# Designing a minibinder against MoaE

How can a small protein hold a surface that mixes oily side chains, charges of both signs and exposed backbone? Covering nonpolar groups releases water, but any polar group buried along the way needs a new partner. That is the problem posed by this site on MoaE, a molybdenum cofactor biosynthesis protein from a Thermoplasmata archaeon. Every structure and binding effect here is computed rather than measured.

Target sequence: MSPVQALKELGAPGLGGIVLFVGRVRPDRTRLGRVRALTYESHRALALEEFRALEAEARERYEVGRIVIWHRIGTVPVAEPSVVIGAASAHRRAAFDATSMLIERLKSDVPLWKSERVRPGRPLRRRPSRGPARSAG

Starting binder, 63 residues: QTPREAFLKALKKLGLRPSYPPKQPAGVLKASEKVKPLSKARLEMKALKRKIAAAEDDDDDFF

Predicted structure:
């Protein structure tokens, strides 16, 4: 999966604005150590149906000519891209708005889930939620 | 119950199995790929994902 290839697929005459989002795996610290990779799982048909629905919605709401929604499944090492989302339009506002909408809706609607891999071995459970917000003082 | 356990349980109830990565370098889901619709299962899994995502308030740029 290549962000450069995604840019090539977004290019077309008349589409002067391109916005591309690349999400990369971060080496976060957890209770059991530092994240080395994330393992993504899904159901292929259900995820792809949601991708298509989101693309159709973005095209309905915004004047975009081309859209890319790519997400890896399997184990993705730290620093590697796990997701590429982008839109191309005649003018920049539509590309920004569509890309932003797709990012948020992919996180809320698409049945993808992840497990942290901290060291060689089994994936760890999701990190515990943080406590109540800290207050000054 | 972890988010992974919740998704796997829901898939099993729907008679579906998760898509595991192939033995090749990496599987990539692309919006351009066409699949046969699973409309009822889709809506149930979407609702489940929305519930789980709403409960995760420190999830950020990781998907």

Each mutant is built on and compared with the baseline, the best design so far. Changes always refer to the binder, and target residues are marked as such.

## The loops around the strand

Q: Binder P21, in the loop before the strand, only grazes target I73 and G74. What does P21G do?

A: Predicted binding is improved, and this mutant becomes the baseline. G21 makes no lasting contact, but its neighbor Y20 now packs against target T39, I73 and G74. Removing the rigid proline ring probably lets the loop settle against the surface.

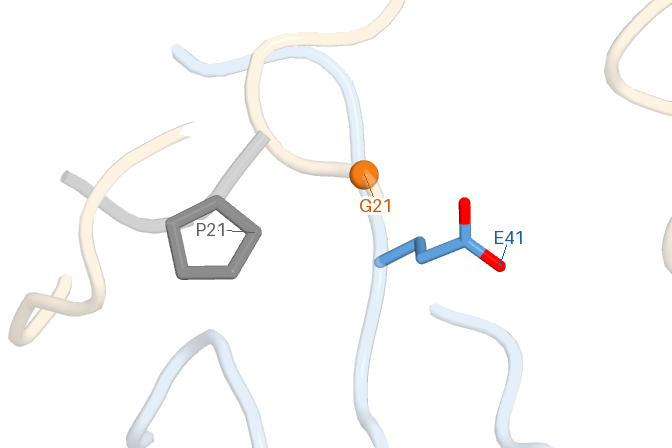
P21G near target E41, with the old binder laid onto the new pose; in close-ups, old side chains are gray, new ones orange and target residues blue. Throughout, dashed lines are the polar contacts of just the one model drawn; the discussion ignores those that don't recur across predictions.

Q: Loop residue A26 brushes target I73 and G74, while V35, beyond the strand, rests on target A45 and L48. How do A26V and V35T fare together?

A: The pair is expected to hurt and is dropped. V26 barely reaches target I73, and T35 keeps the old contacts while adding target E49. A hydroxyl may suit this nonpolar patch poorly, but either change could be responsible.

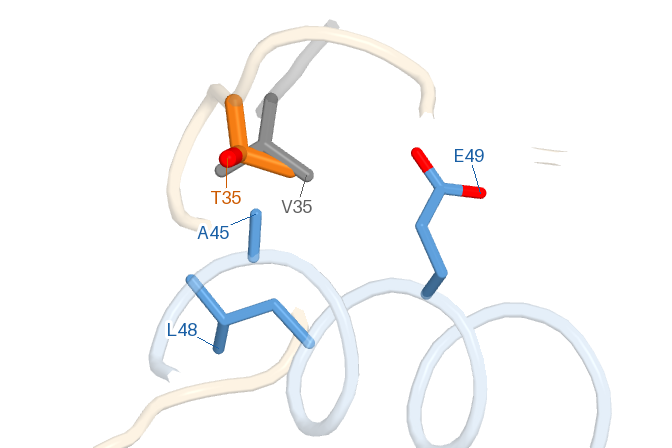
V35T beside target A45, L48 and E49.

Q: What if A26, with its light touch on target I73 and G74, changes alone, as A26K?

A: Predicted binding is essentially unchanged, so alanine stays. The lysine finds no steady partner and presumably faces water. Some packing by binder S19 and Y20 disappears without evident cost.

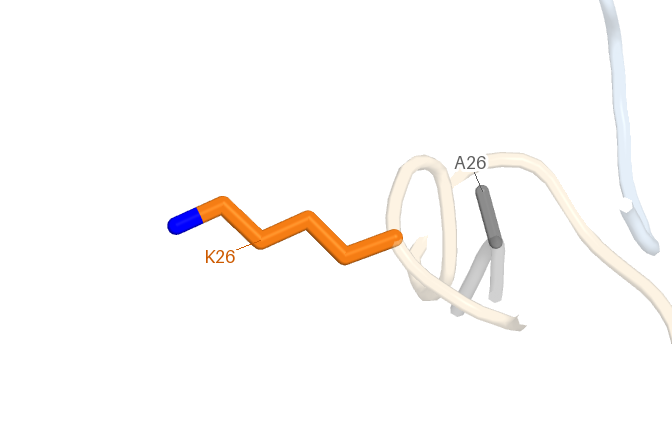
A26K, with the old binder laid onto the new pose and no target residue near enough to draw.

## The tail and the strand

Q: In the baseline's tail, D60 lies near target D28, another negative charge. Does D60F make a difference?

A: Hardly: predicted binding is about the same, and the change is not kept. F60 hydrogen-bonds to target K107 through its backbone, while binder F63 trades target V83 for R26. Any relief from repulsion may be offset by that rearrangement.

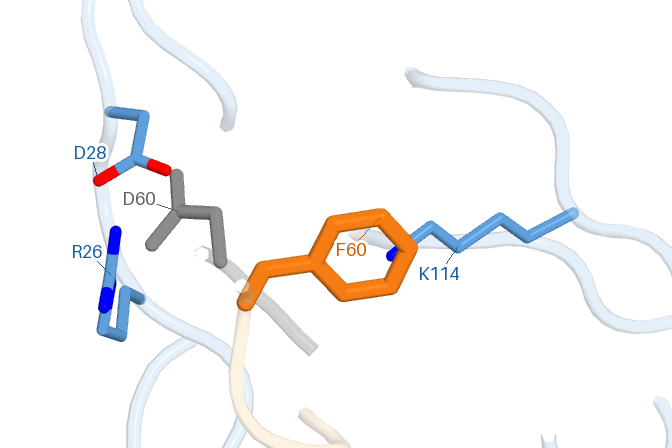
D60F with target R26, D28 and K114.

Q: Strand residue K30 lies against target W70. What follows from K30F?

A: Predicted binding is reduced, and lysine stays. F30 also packs on target W70, so the contacts do not explain the loss. A flexible, positively charged chain may suit the tryptophan better than a rigid ring does.

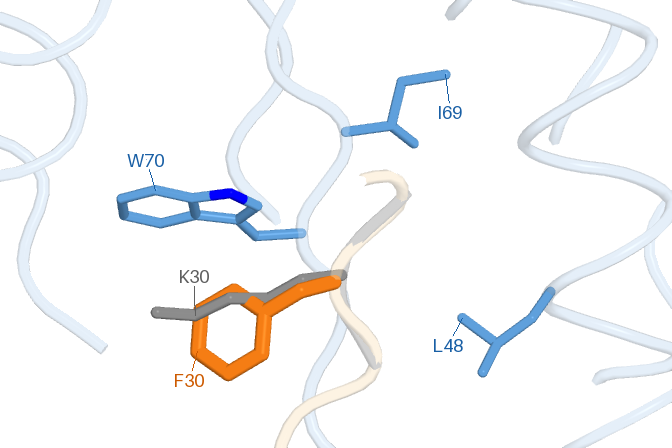
K30F beside target L48, I69 and W70.

Q: Binder Y20 covers target T39, E41, I73 and G74. A31 packs on target F51 and I69, pairing backbones with the latter, and D60 sits near target D28. What comes of Y20N, A31G and D60E?

A: Together they leave predicted binding roughly unchanged, and none is kept. N20 hydrogen-bonds to the backbone of target Y40 and still touches E41 and I73. G31 keeps its backbone bond but loses its packing, and E60 skims target K107. Gains and losses may cancel.

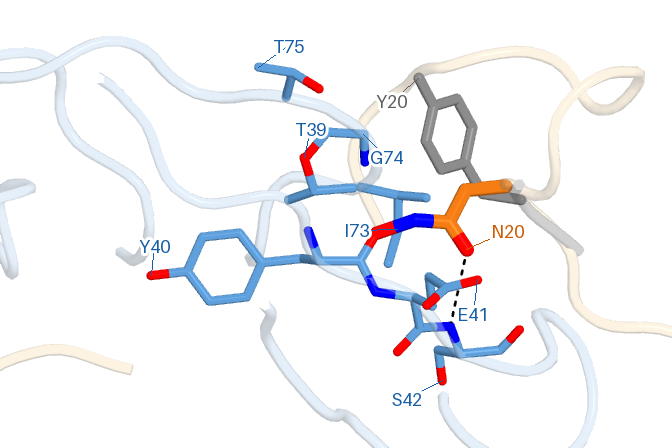
Y20N among target T39, Y40, E41, S42, I73, G74 and T75.

## The helices and adjoining loops

Q: R42, in the binder's second helix, packs on target E49 and E50 and forms a salt bridge with E50. How does R42H compare?

A: This change is expected to hurt, so arginine remains. H42 keeps the packing but offers target E50 only a hydrogen bond. Mostly neutral histidine probably matches this acidic patch less well, even though binder K46 picks up a salt bridge to the same glutamate.

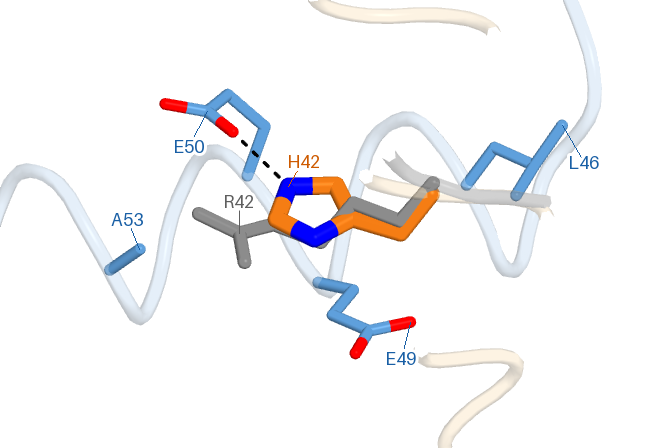
R42H facing target L46, E49, E50 and A53.

Q: Loop residue S19 hydrogen-bonds to the backbones of target S42 and R44 and packs on H43 and R44. Binder R17 and P37 just graze target H43 and E49, respectively. What happens with R17L, S19A and P37D?

A: Predicted binding is sharply reduced, and the mutant is discarded. No reliable pose emerges, so there are no new contacts to read. Losing the serine hydroxyl or placing an acid near target E49 might contribute, but the changes cannot be separated.

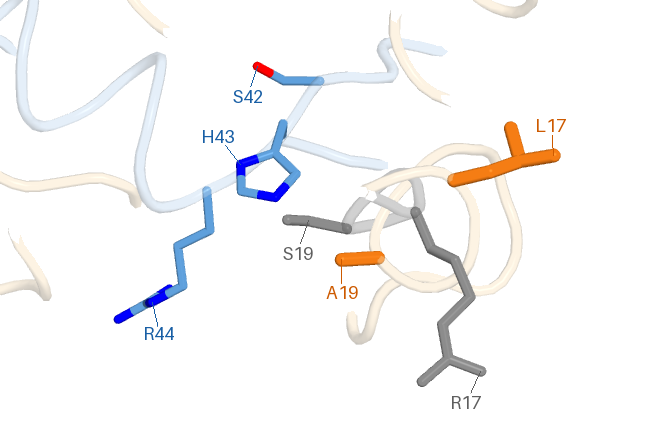
S19A and R17L near target S42, H43 and R44, with the mutant laid onto the earlier design's pose.

Q: R50, in the second helix, sits near target R105, bonds backbone to backbone with S108 and forms a salt bridge with D109. Binder L8 barely meets target W113, and binder D61 barely meets target K107 and K114. What about L8F, R50N and D61E?

A: The set is expected to hurt badly and is not adopted. The complex cannot be modelled with confidence. Asparagine cannot supply the salt bridge, though the bulkier F8 might also disturb the first helix.

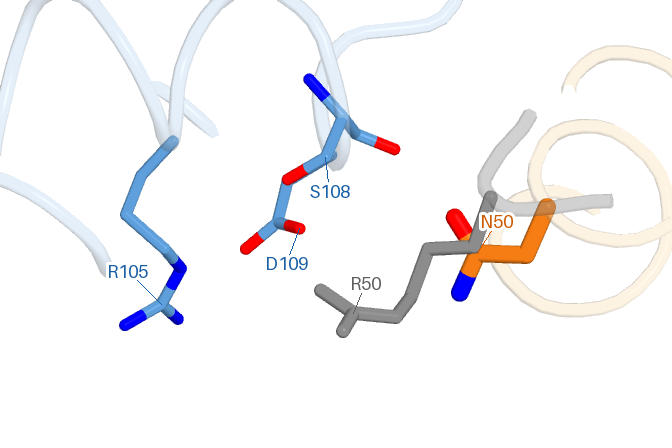
R50N with target R105, S108 and D109.

Q: Binder K30 rests on target W70. Binder K46 packs on target E50 and forms a salt bridge with D109, near R105. Binder K49 packs on target D109 and V110 and hydrogen-bonds to the backbones of V110 and L112. What do K30E, K46I and K49E do?

A: Here predicted binding is greatly reduced, with no trustworthy pose, and the lysines stay. A plausible cause is the loss of positive charge facing target acids and backbone carbonyls, though no single change is isolated.

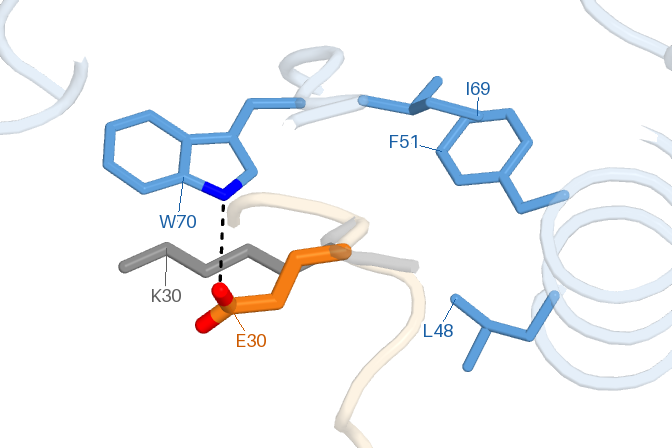
K30E near target L48, F51, I69 and W70.

## The first loop and the tail

Q: In the baseline, L16 packs on target H43 and L46, Y20 on target T39, E41, I73 and G74, and F62 on target K107. Where do L16V, Y20A and F62P lead?

A: They lead to reduced predicted binding and are set aside. V16 reaches only target H43, A20 has no steady contact, and P62 merely skims the surface. Binder S19 also loses its backbone bond to target S42. The combined losses probably outweigh new contacts made by binder Q24.

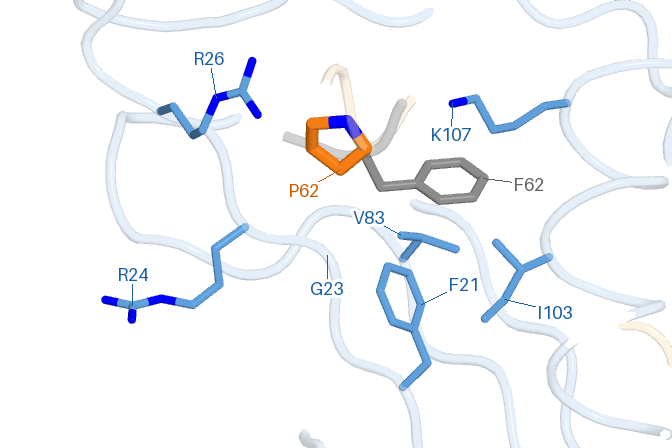
F62P near target F21, G23, R24, R26, V83, I103 and K107.

Q: With K30 on target W70 and F62 on target K107, what is the effect of K30R and F62Y?

A: The pair is expected to help, and both changes enter the baseline. R30 stays on target W70. Y62 hydrogen-bonds to target H71 and packs on H71, V83, L106 and K107. Tyrosine's ring and hydroxyl seem suited to this partly polar surface, but arginine could share the credit.

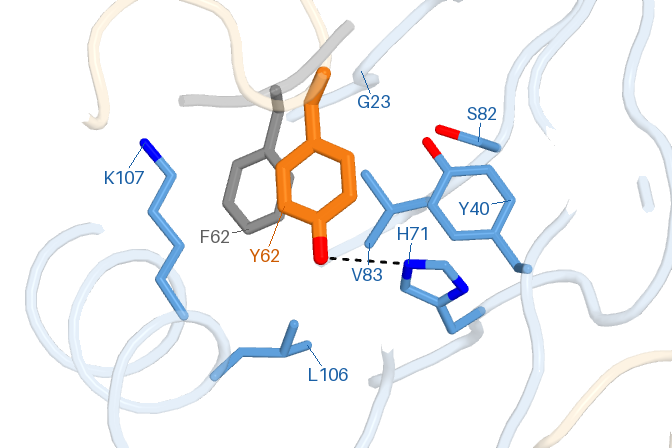
F62Y among target G23, Y40, H71, S82, V83, L106 and K107.

Q: Binder R17 grazes target H43, S19 holds target S42 through R44, and Y20 now packs on target I73 and G74. What results from R17K, S19I and Y20G?

A: Predicted binding is improved, and all three are carried forward. I19 keeps the backbone bond to target S42 and packs on S42, H43, R44 and I73, while K17 and G20 touch only lightly. Isoleucine may take over tyrosine's hold on target I73, with glycine making room. The serine hydroxyl is apparently dispensable in this setting.

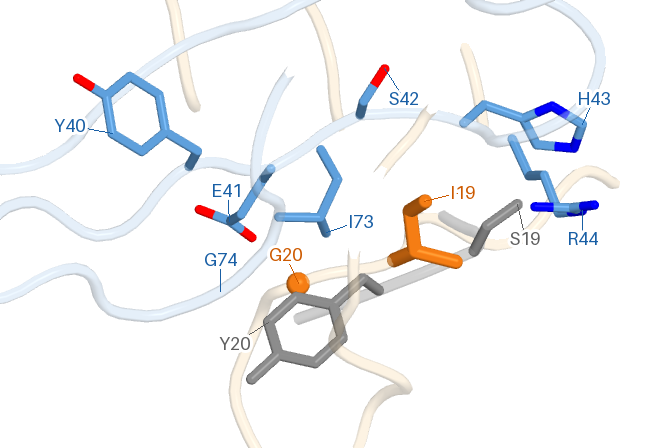
S19I and Y20G with target Y40, E41, S42, H43, R44, I73 and G74.

## The first helix and nearby positions

Q: A10, in the first helix, has no steady contact with the target. Does A10Q matter?

A: Predicted binding is practically unchanged, and alanine is retained. Q10 finds no partner either, probably because this position points away from the interface.

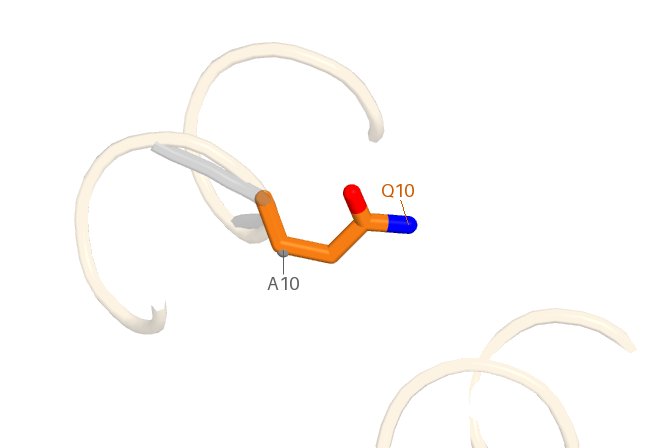
A10Q, with no target residue near enough to draw.

Q: Binder K17 brushes target H43, binder A26 target I73 and G74, and binder A41 target L46. How do K17L, A26V and A41G fare?

A: The combination is expected to hurt and is left behind. The new residues make little or no contact, while binder L16 loses target H43 and I19 loses target S42. The first loop seems to shift, and glycine may weaken the second helix. A26V has now appeared in two mutants with reduced predicted binding, but never alone.

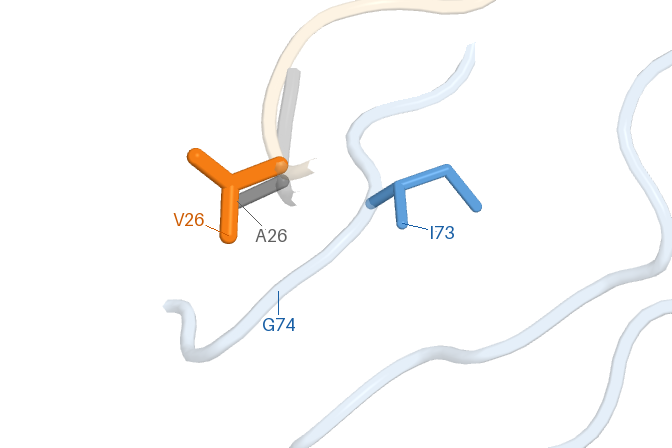
A26V beside target I73 and G74.

Q: I19 bonds to the backbone of target S42 and packs on S42, H43, R44 and I73. What does swapping in its isomer, I19L, do?

A: Predicted binding is reduced, so isoleucine stays. L19 keeps the backbone bond but packs only on target R44. The two side chains are equal in size, which suggests that branching next to the backbone gives isoleucine the better fit.

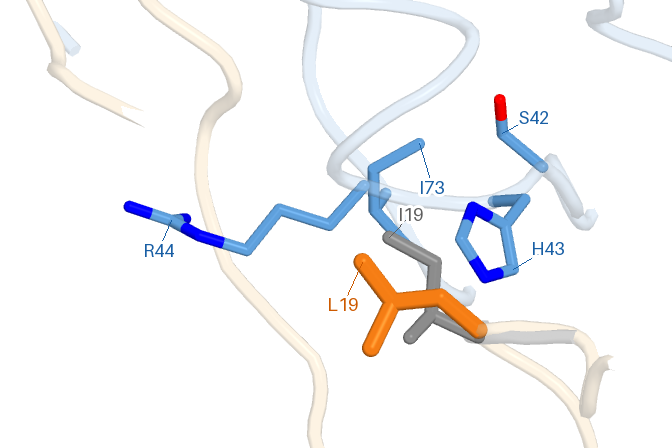
I19L with target S42, H43, R44 and I73.

## What this target wants

The best design carries R17K, S19I, Y20G, P21G, K30R and F62Y, and its predicted binding is greatly improved over the start, with a confidently modelled interface.

Final binder: QTPREAFLKALKKLGLKPIGGPKQPAGVLRASEKVKPLSKARLEMKALKRKIAAAEDDDDDYF

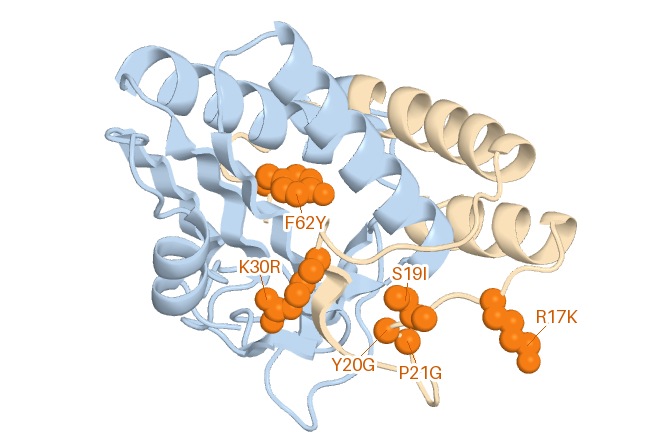
The final complex, with the target pale blue, the binder pale orange and side chains that differ from the start as orange spheres.

The predictions favor a binder that pairs with exposed backbone and covers the nonpolar surface beside it. Binder G27, L29 and A31 bond to the backbone of target I73, H71 and I69, with L29 also packing on target L48 and F51. Binder F7 and L11 cover target W113, and M45 covers target L46 and P111. These contacts persist from the start, though most are never tested.

In the first loop, the models favor isoleucine at binder position 19, followed by flexible glycines. They prefer lysine or arginine at position 30, against target W70. In the tail, aromatic Y62 and F63 cover target L106 and its surroundings, although the bond from Y62 to target H71 is absent from the final model. The second helix appears to need positive side chains, with R42, K46, K49 and R50 facing target E50, D109 and nearby backbone.

The predictions argue against leucine at 19, phenylalanine at 30 and histidine at 42, each tested alone, and less directly against stripping positive charge from 46, 49 and 50. Adding longer polar side chains at 10 or 26, where they reach nothing, brings no predicted gain.